The target is the tRNA threonylcarbamoyladenosine biosynthesis protein TsaE from the Patescibacteria group.

Target sequence: MRLKIIAGLEFGNRKSIWYYLFMDVVTKTIEETKKVAEKFLAELLSRKDEATLVALSGDLGSGKTTFVQQCAKIFGIESKVTSPTFVIMKKYPIPEFSKRSNLNALRFFVHIDAYRLKSGEELLKLNWQELISDPQNLIFIEWPENVMSVMTQNALQISFKSLDETKRRIVL

Starting minibinder sequence: QSLSLGGLSPPEMLQILRPQANKAFKRIEKADREVRRVRKKYGKKAAKPAEEAFEAAKQELSRIMDDASPYVEQLQ

Structure prediction before any mutation:
Amino acid sequence: MRLKIIAGLEFGNRKSIWYYLFMDVVTKTIEETKKVAEKFLAELLSRKDEATLVALSGDLGSGKTTFVQQCAKIFGIESKVTSPTFVIMKKYPIPEFSKRSNLNALRFFVHIDAYRLKSGEELLKLNWQELISDPQNLIFIEWPENVMSVMTQNALQISFKSLDETKRRIVL
Amino acid sequence: QSLSLGGLSPPEMLQILRPQANKAFKRIEKADREVRRVRKKYGKKAAKPAEEAFEAAKQELSRIMDDASPYVEQLQ
């Protein structure tokens, strides 16, 4: 657990900074997950010298794919975004009309599911270096723990936990 | 004020700092588990080195929060 009470006491006079560095919410519906995705994308900035990488961790059924789907909907991506478990990676062009002012440099929405991968070497074989070096790419990767050797220090991490049948904890 | 050194906006800087904060938090969680493991197996006095590592991990996150502070203030 986040060391909630004790860590909060040691960082208490910096609670606002904590909120900007950590976003910890509980969602009960897909509509609430959409609100989390909207807030995430509104505050997100594309990188100037590399891809924007978002690493999604959590158990099966914890809400990772749902979050990616909501982000894709917010971009106006018409294709139904499904987890690319078998093909590992799907790349979607971002419609020009949907670009947000804070993200107007982005051209591609990339969805990776590393569930079946055994190491980062498998991503390297999929041209990972070219993918991660391109600032036009927004990359969402599920199961990043399977490919930790190629995850960058600058990856944005979002963790998901199923609390019950409908409730999810999302930590941004 | 020179908060845009190197051309990075506050949101851009926070985007860089967030992965560092998350990694530091994971180190805190790992250190907490080690403290609990040693306390349970060897008692409280034996856990003191693990507790020092736990405090050091918290200090790392505290430093990242200090680095973020001026950028958060600018966003508020």
């Amino acid at each position: 657990m986040r060391l909630k009470i004790i860590a909060g006491l040691e960082f208490g006079n910096r609670k606002s900074i904590w909120y900007y560095l950590f976003m910890d919410v509980v969602t009960k519906t897909i509509e609430e997950t959409k609100k989390v995705a909207e807030k995430f994308l509104a505050e997100l900035l594309s990188r100037k010298d590399e891809a924007t990488l978002v690493a999604l961790s959590g158990d099966l059924g914890s809400g990772k794919t749902t979050f990616v789907q909501q982000c894709a909907k917010i971009f106006g991506i018409e294709s139904k975004v499904t987890s690319p478990t078998f093909v590992i990676m799907k790349k979607y062009p971002i419609p020009e009309f949907s670009k947000r002012s804070n993200l107007n440099a982005l051209r591609f929405f990339v969805h990776i599911d590393a569930y079946r991968l055994k190491s980062g070497e498998e991503l390297l074989k999929l041209n990972w270096q070219e993918l991660i070096s391109d600032p036009q790419n927004l990359i969402f990767i599920e199961w990043p723990e399977n490919v930790m050797s190629v995850m960058t220090q600058n990856a944005l991490q979002i963790s998901f936990k199923s609390l019950d049948e409908t409730k999810r904890r999302i930590v941004l | 004020q020179s908060l845009s050194l190197g051309g990075l906006s506050p949101p851009e800087m926070l985007q860089i700092l967030r992965p560092q904060a998350n990694k530091a938090f994971k180190r805190i969680e790992k250190a907490d588990r080690e403290v609990r493991r040693v306390r349970k197996k060897y008692g409280k006095k034996a856990a003191k080195p693990a507790e020092e590592a736990f405090e050091a991990a918290k200090q790392e996150l505290s430093r990242i929060m200090d680095d973020a502070s001026p950028y958060v203030e600018q966003l508020q």

All structures and binding outcomes here were computed by a predictive model, not measured.

The first design changed binder proline 19 to lysine, alanine 21 to leucine and glutamine 76 to methionine. It scored below the starting design and could not be placed reliably on the target. Pro19 had made no lasting contact, and Gln76 had rested against target Tyr20. Ala21, in the binder's first helix, had fitted against target Leu21 and Phe22, where leucine may have been too bulky.

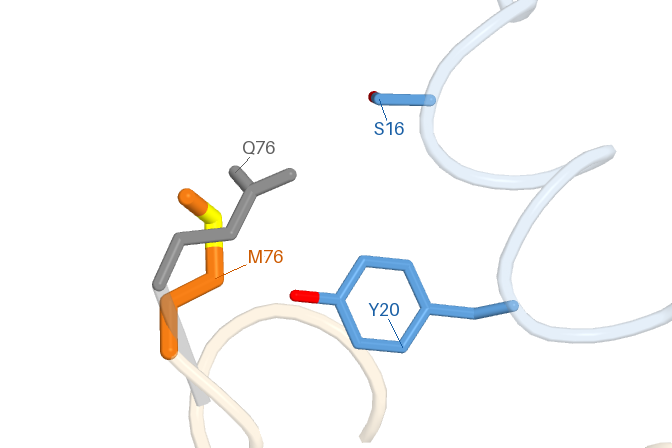
Glutamine 76 to methionine, overlaid on the earlier pose near target Ser16 and Tyr20, with the old side chain gray, the new one orange and target residues blue. Dashes in these pictures mark polar contacts in a single prediction; a bond that most other predictions lack is treated as absent in the text.

Mutating proline 19 to leucine, lysine 23 to isoleucine and phenylalanine 25 to leucine was predicted to diminish binding, and the pose was uncertain. Of these binder residues, only Phe25 had made steady contacts, with target Arg2, Trp18 and Phe22. Losing its ring beside two aromatic neighbors was the likeliest cause.

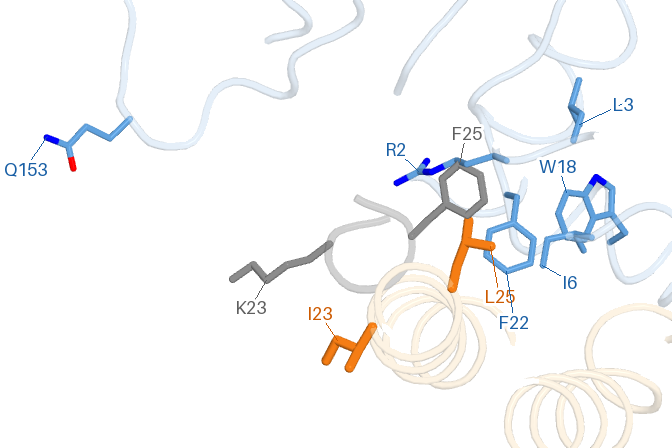
Phenylalanine 25 to leucine and lysine 23 to isoleucine, with target Arg2, Trp18, Phe22 and Gln153.

With lysine 26 changed to valine and lysine 30 to leucine, the binder was predicted to bind much more tightly. Neither lysine had engaged the target. Val26 now grazed target Ser57, Gln157 and Ser159, while Leu30 lay against target Glu145. The pose shifted: binder Phe25 left target Arg2 and reached Ser159 and Val171, binder Lys23 hydrogen-bonded to the backbone of target Gln153, and binder Arg18 lost its salt bridge to target Glu43. Replacing long, charged side chains with nonpolar ones probably let the first helix settle against the target's strands. This design became the running best.

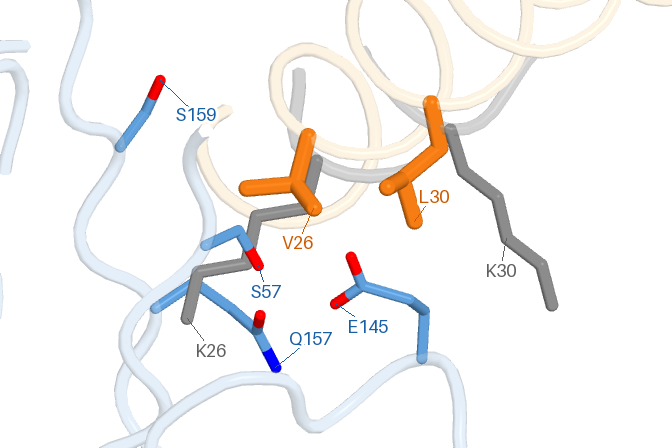
Lysine 26 to valine and lysine 30 to leucine, with the old binder overlaid on the new pose, near target Ser57, Glu145, Gln157 and Ser159.

Changing leucine 14 to tyrosine and alanine 68 to methionine gave a design that scored far below the running best. Binder Tyr14 added target Leu21 to the existing Tyr20 contact, and Met68, in the second helix, spread from Leu21 to Ile17 and Tyr20. Binder Gln76 lost a hydrogen bond to target Ser16, although backbone hydrogen bonds formed elsewhere. Two larger residues may have crowded the same target helix.

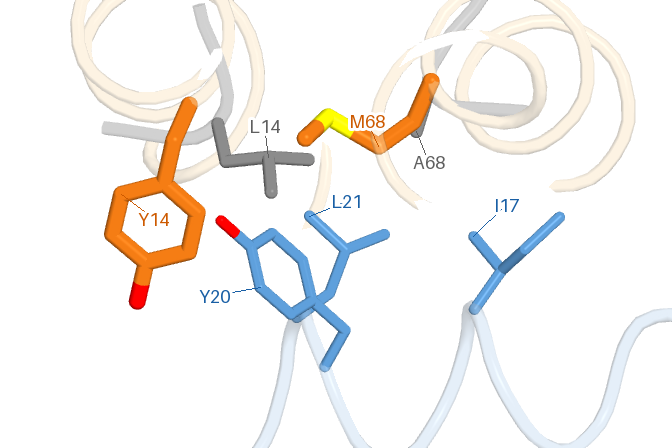
Alanine 68 to methionine and leucine 14 to tyrosine, with target Ile17, Tyr20 and Leu21.

The next design, leucine 14 to phenylalanine with phenylalanine 54 to isoleucine, was predicted to bind more weakly. Binder Phe14 lay against target Tyr20 as leucine had, Ile54 gave up a faint contact with target Arg2, and binder Glu29 gained a salt bridge to target Lys161. These changes did not explain the decline, though both aromatic replacements at position 14 had now appeared in lower-scoring designs.

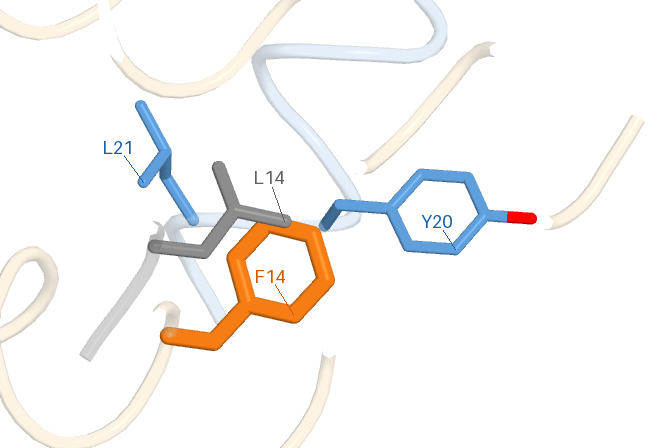
Leucine 14 to phenylalanine, with target Tyr20 and Leu21.

Asparagine 22 to phenylalanine, together with lysine 23 to arginine, also scored below the running best. The new ring kept asparagine's contact with target Phe22 and reached Gln157, Ser159 and Val171, while Arg23 added a hydrogen bond to target Gln153. However, the binder shifted, picking up target Leu45 while its Phe25 lost target Ser159 and Val171 and its Leu30 lost target Glu145. The rigid ring may have won its contacts at its neighbors' expense.

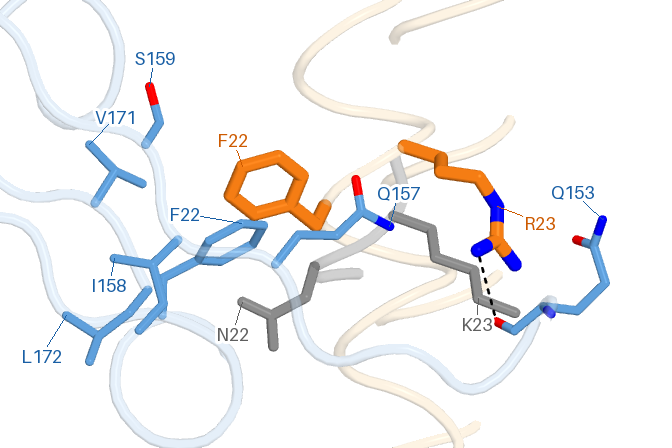
Asparagine 22 to phenylalanine and lysine 23 to arginine, with target Phe22, Gln153, Gln157, Ser159 and Val171.

A design combining phenylalanine 25 to leucine, isoleucine 28 to methionine and leucine 61 to tyrosine was predicted to bind far more weakly, with no dependable pose. Binder Phe25 had spanned target Trp18, Phe22, Ser159 and Val171, Leu61 had also met target Phe22, and Ile28 had only brushed target Ile6. Shrinking one side chain and enlarging another around the same target ring plausibly spoiled the fit.

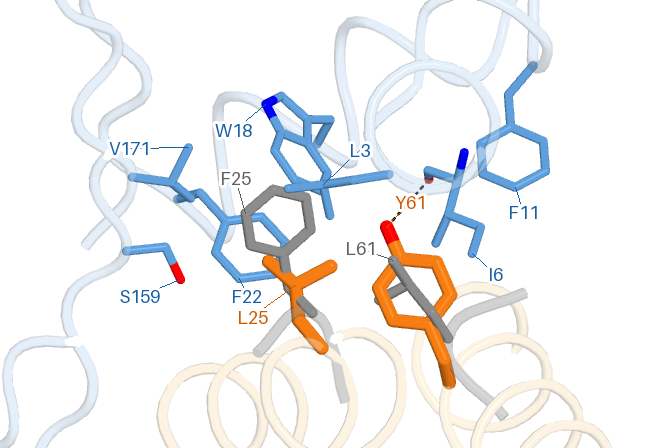
Phenylalanine 25 to leucine and leucine 61 to tyrosine, with target Trp18, Phe22, Ser159 and Val171.

Mutating proline 19 to lysine and asparagine 22 to methionine was predicted to boost binding. Position 19 stayed clear of the target, but Met22 extended from target Phe22 to the strand residues Gln157, Ile158, Ser159, Val171 and Leu172. Binder Val26 also closed on target Gln157, Glu29 paired with target Lys161, and Gln76 met target Tyr20. Methionine's flexible, nonpolar chain seemed to suit this partly hydrophobic surface, although removing a helix proline may have helped too. Both mutations entered the running best.

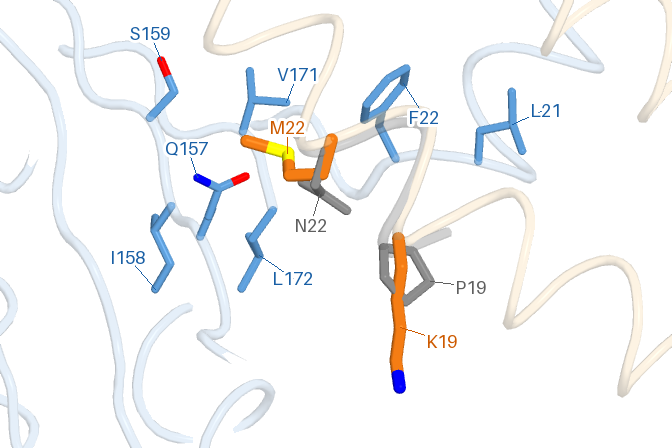
Proline 19 to lysine and asparagine 22 to methionine, with target Phe22, Gln157, Ile158, Ser159, Val171 and Leu172.

Arginine 18 to lysine, paired with alanine 21 to proline, scored far below the running best and left the pose unresolved. Binder Arg18 had hydrogen-bonded to the backbone of target Tyr20 and leaned on Leu21, while Ala21 had sat against target Leu21 and Phe22. Lysine has less reach than arginine, and proline disrupts a helix's own hydrogen bonds, so either could have been responsible.

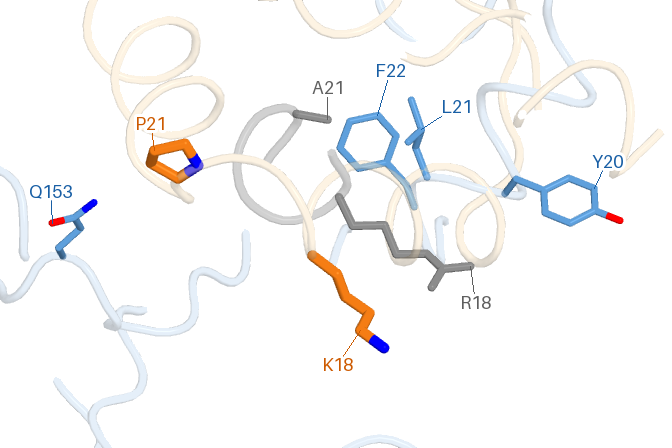
Arginine 18 to lysine and alanine 21 to proline, overlaid on the earlier pose, with target Tyr20, Leu21 and Phe22.

Changing arginine 18 to leucine, glutamate 29 to lysine and methionine 65 to serine was predicted to diminish binding sharply. No trustworthy pose emerged, and each mutation removed something. Leucine could not supply Arg18's side-chain hydrogen bond, Lys29 reversed the charge that had paired with target Lys161, and serine was too small to replace Met65 against target Phe11, Arg14, Ile17, Trp18 and Leu21.

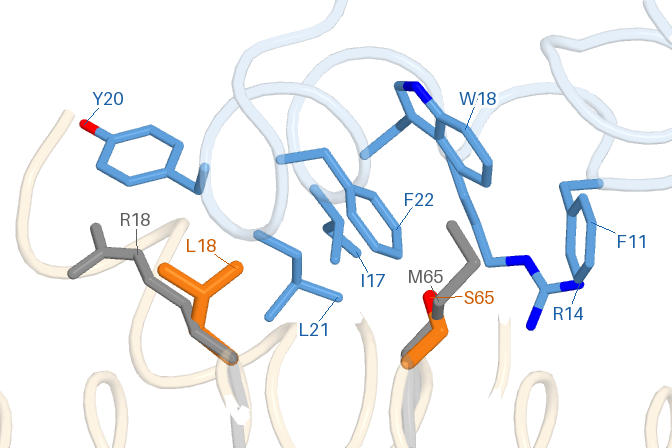
Methionine 65 to serine and arginine 18 to leucine, overlaid on the earlier pose, with target Phe11, Arg14, Ile17, Trp18, Tyr20 and Leu21.

With methionine 22 changed to glutamine and lysine 58 to valine, the design was predicted to bind more weakly. Binder Gln22 kept target Phe22, Gln157 and Leu172 but lost Ile158, Ser159 and Val171. Previously uninvolved position 58 now met target Ile5, as did binder Phe54. Since glutamine is about as long as methionine, its polar tip was the probable drawback.

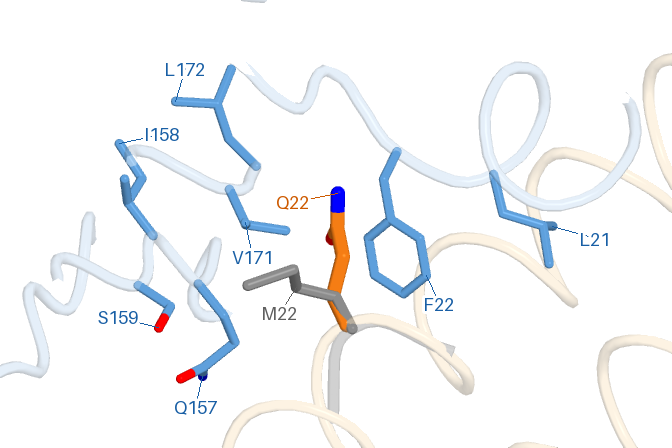
Methionine 22 to glutamine, with target Phe22, Gln157, Ile158, Ser159, Val171 and Leu172.

The combination of valine 26 to alanine, aspartate 32 to serine and aspartate 66 to asparagine scored far below the running best, and its placement was unreliable. Binder Asp32 had made no steady contact, but Val26 had rested on target Gln157 and Asp66 had formed a salt bridge with target Arg14. Trimming the former or neutralizing the latter could have accounted for the drop.

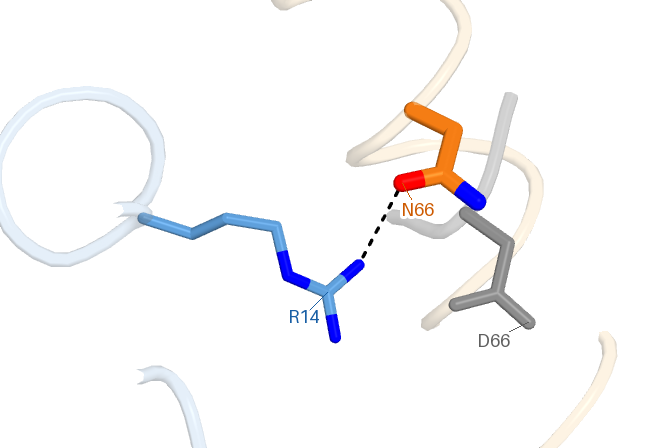
Aspartate 66 to asparagine, with target Arg14.

Another design changed phenylalanine 25 to leucine, leucine 61 to arginine and serine 62 to tryptophan. It was predicted to bind much more weakly and found no convincing pose. Beyond losing the Phe25 ring, it put a charge where binder Leu61 had nestled among target Phe11, Trp18 and Phe22. It also put a bulky ring where Ser62 had hydrogen-bonded to target Arg14.

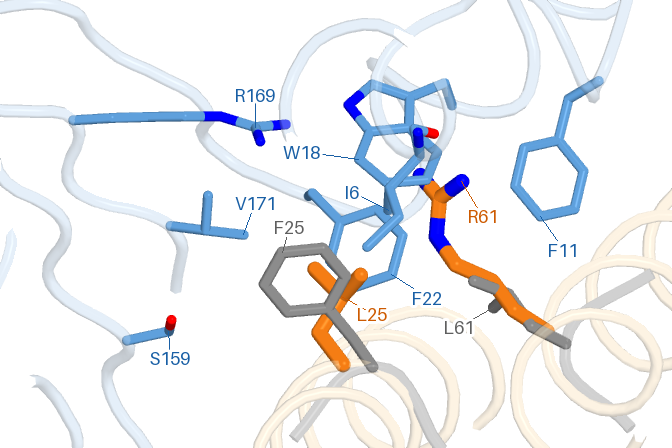
Phenylalanine 25 to leucine and leucine 61 to arginine, overlaid on the earlier pose, with target Phe11, Trp18, Phe22 and Val171.

Phenylalanine 25 to glutamine, serine 62 to arginine and valine 72 to leucine together scored far below the running best, again without a credible pose. Glutamine offered a polar amide to the largely nonpolar site formed by target Ile6, Trp18, Phe22, Ser159 and Val171. Binder Arg62 may have repelled target Arg14, while Leu72 was a milder change at a contact with target Tyr20.

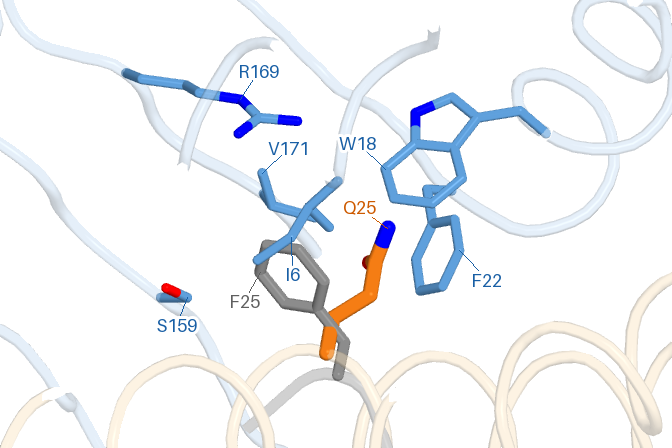
Phenylalanine 25 to glutamine, overlaid on the earlier pose, with target Ile6, Trp18, Phe22, Ser159 and Val171.

Mutating methionine 22 to histidine and aspartate 32 to lysine was predicted to diminish binding greatly. Binder His22 hydrogen-bonded to the backbone of target Leu172 but, like glutamine, lost Ile158, Ser159 and Val171. Lys32 brought a positive charge close to target Lys161, whose salt bridge with binder Glu29 disappeared. Poorer packing and repulsion probably both contributed.

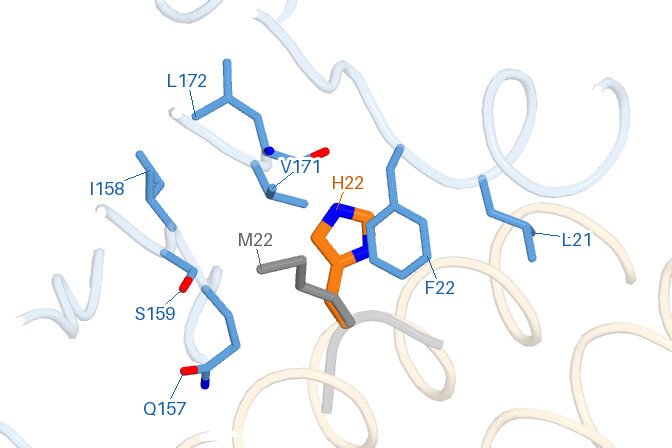
Methionine 22 to histidine, with target Phe22, Gln157, Ile158, Ser159, Val171 and Leu172.

A design with phenylalanine 25 changed to tryptophan and phenylalanine 54 to leucine scored about level with the running best and was not carried forward. Binder Trp25 retained target Ile6, Trp18, Phe22 and Val171, reached Arg169 and hydrogen-bonded to Ser159. Leu54 lost only a marginal contact with target Arg2. Set beside the leucine and glutamine variants, this suggested that position 25 needed an aromatic ring but could take a larger one.

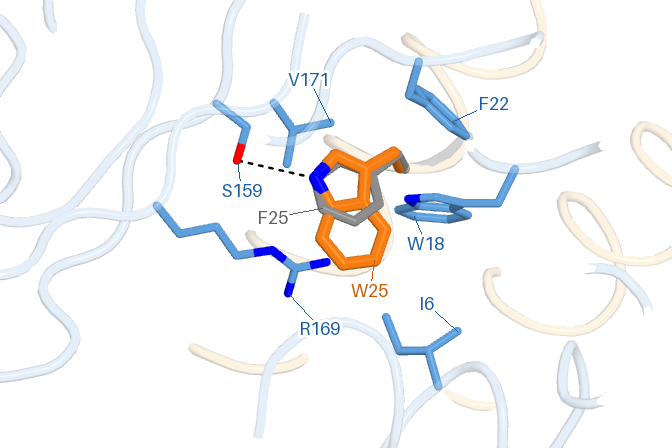
Phenylalanine 25 to tryptophan, with target Ile6, Trp18, Phe22, Ser159, Arg169 and Val171.

After mutation of leucine 14 to isoleucine, tyrosine 42 to glutamate and methionine 65 to phenylalanine, the binder was predicted to bind more tightly. Its Ile14 only skimmed target Tyr20 and Leu21, and position 42 remained away from the interface. Phe65 kept target Arg14, Ile17, Trp18 and Leu21 while exchanging Phe11 for Phe22. Binder Glu29 traded its salt bridge for a hydrogen bond to target Ser159. A ring joining the target's aromatic cluster was a plausible source of the gain, though it was not tested alone. All three mutations passed into the running best.

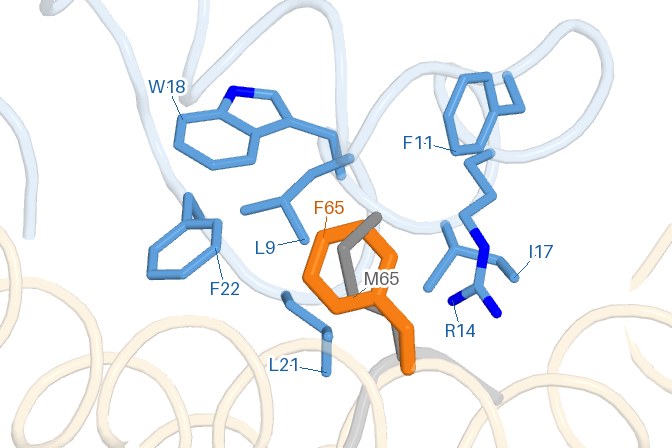
Methionine 65 to phenylalanine, with target Phe11, Arg14, Ile17, Trp18, Leu21 and Phe22.

Changing lysine 23 to arginine and glutamine 76 to methionine left predicted binding essentially unchanged, and neither mutation was kept. Binder Arg23 preserved the hydrogen bond to the backbone of target Gln153. At the binder's tip, Met76 replaced a hydrogen bond to target Ser16 with packing against Ser16 and Tyr20, apparently an even trade.

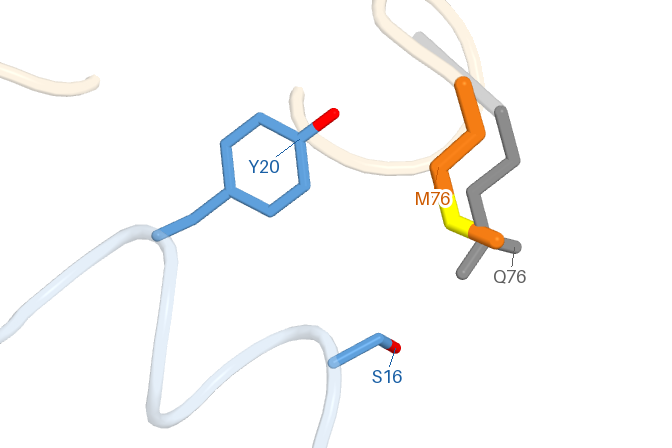
Glutamine 76 to methionine, with target Ser16 and Tyr20.

The best design overall carried Ile14, Lys19, Met22, Val26, Leu30, Glu42 and Phe65. It scored far above the starting design, and its interface was modelled with confidence.

Final sequence: QSLSLGGLSPPEMIQILRKQAMKAFVRIELADREVRRVRKKEGKKAAKPAEEAFEAAKQELSRIFDDASPYVEQLQ

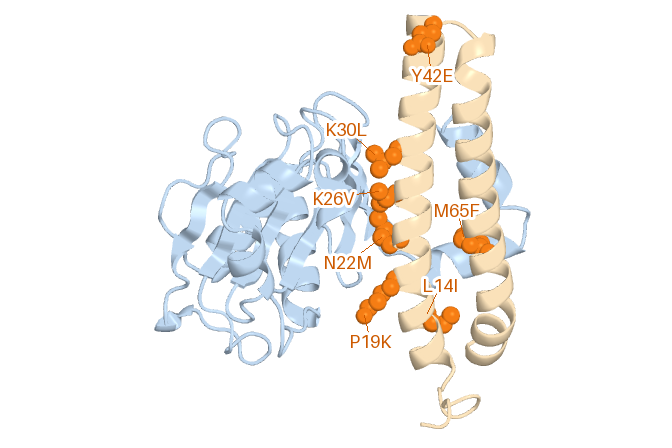
The final complex, with the target pale blue, the binder pale orange and side chains that differ from the start as orange spheres.

Because mutations came in groups, the preferences at single positions remained inferences. The predictions favored a nonpolar core around target Ile17, Trp18, Leu21 and Phe22, with an aromatic ring at binder position 25, phenylalanine at 65, leucine at 61 and small alanines at 21 and 68. Along the target's strands they favored flexible methionine at 22 and compact valine at 26, with leucine at 30 against target Glu145.

Around that core, the favored design held binder Arg18 against the backbone of target Tyr20 and Leu21, Lys23 against that of target Gln153, and Glu29 against target Ser159. Salt bridges joined binder Arg33 to target Asp59 and Glu145, and binder Asp66 to target Arg14. The predictions argued against polar or bulky ring side chains at binder position 22, losing the ring at 25, aromatics at 14, larger residues or proline in place of the two alanines, and positive charges near target Arg14 or Lys161.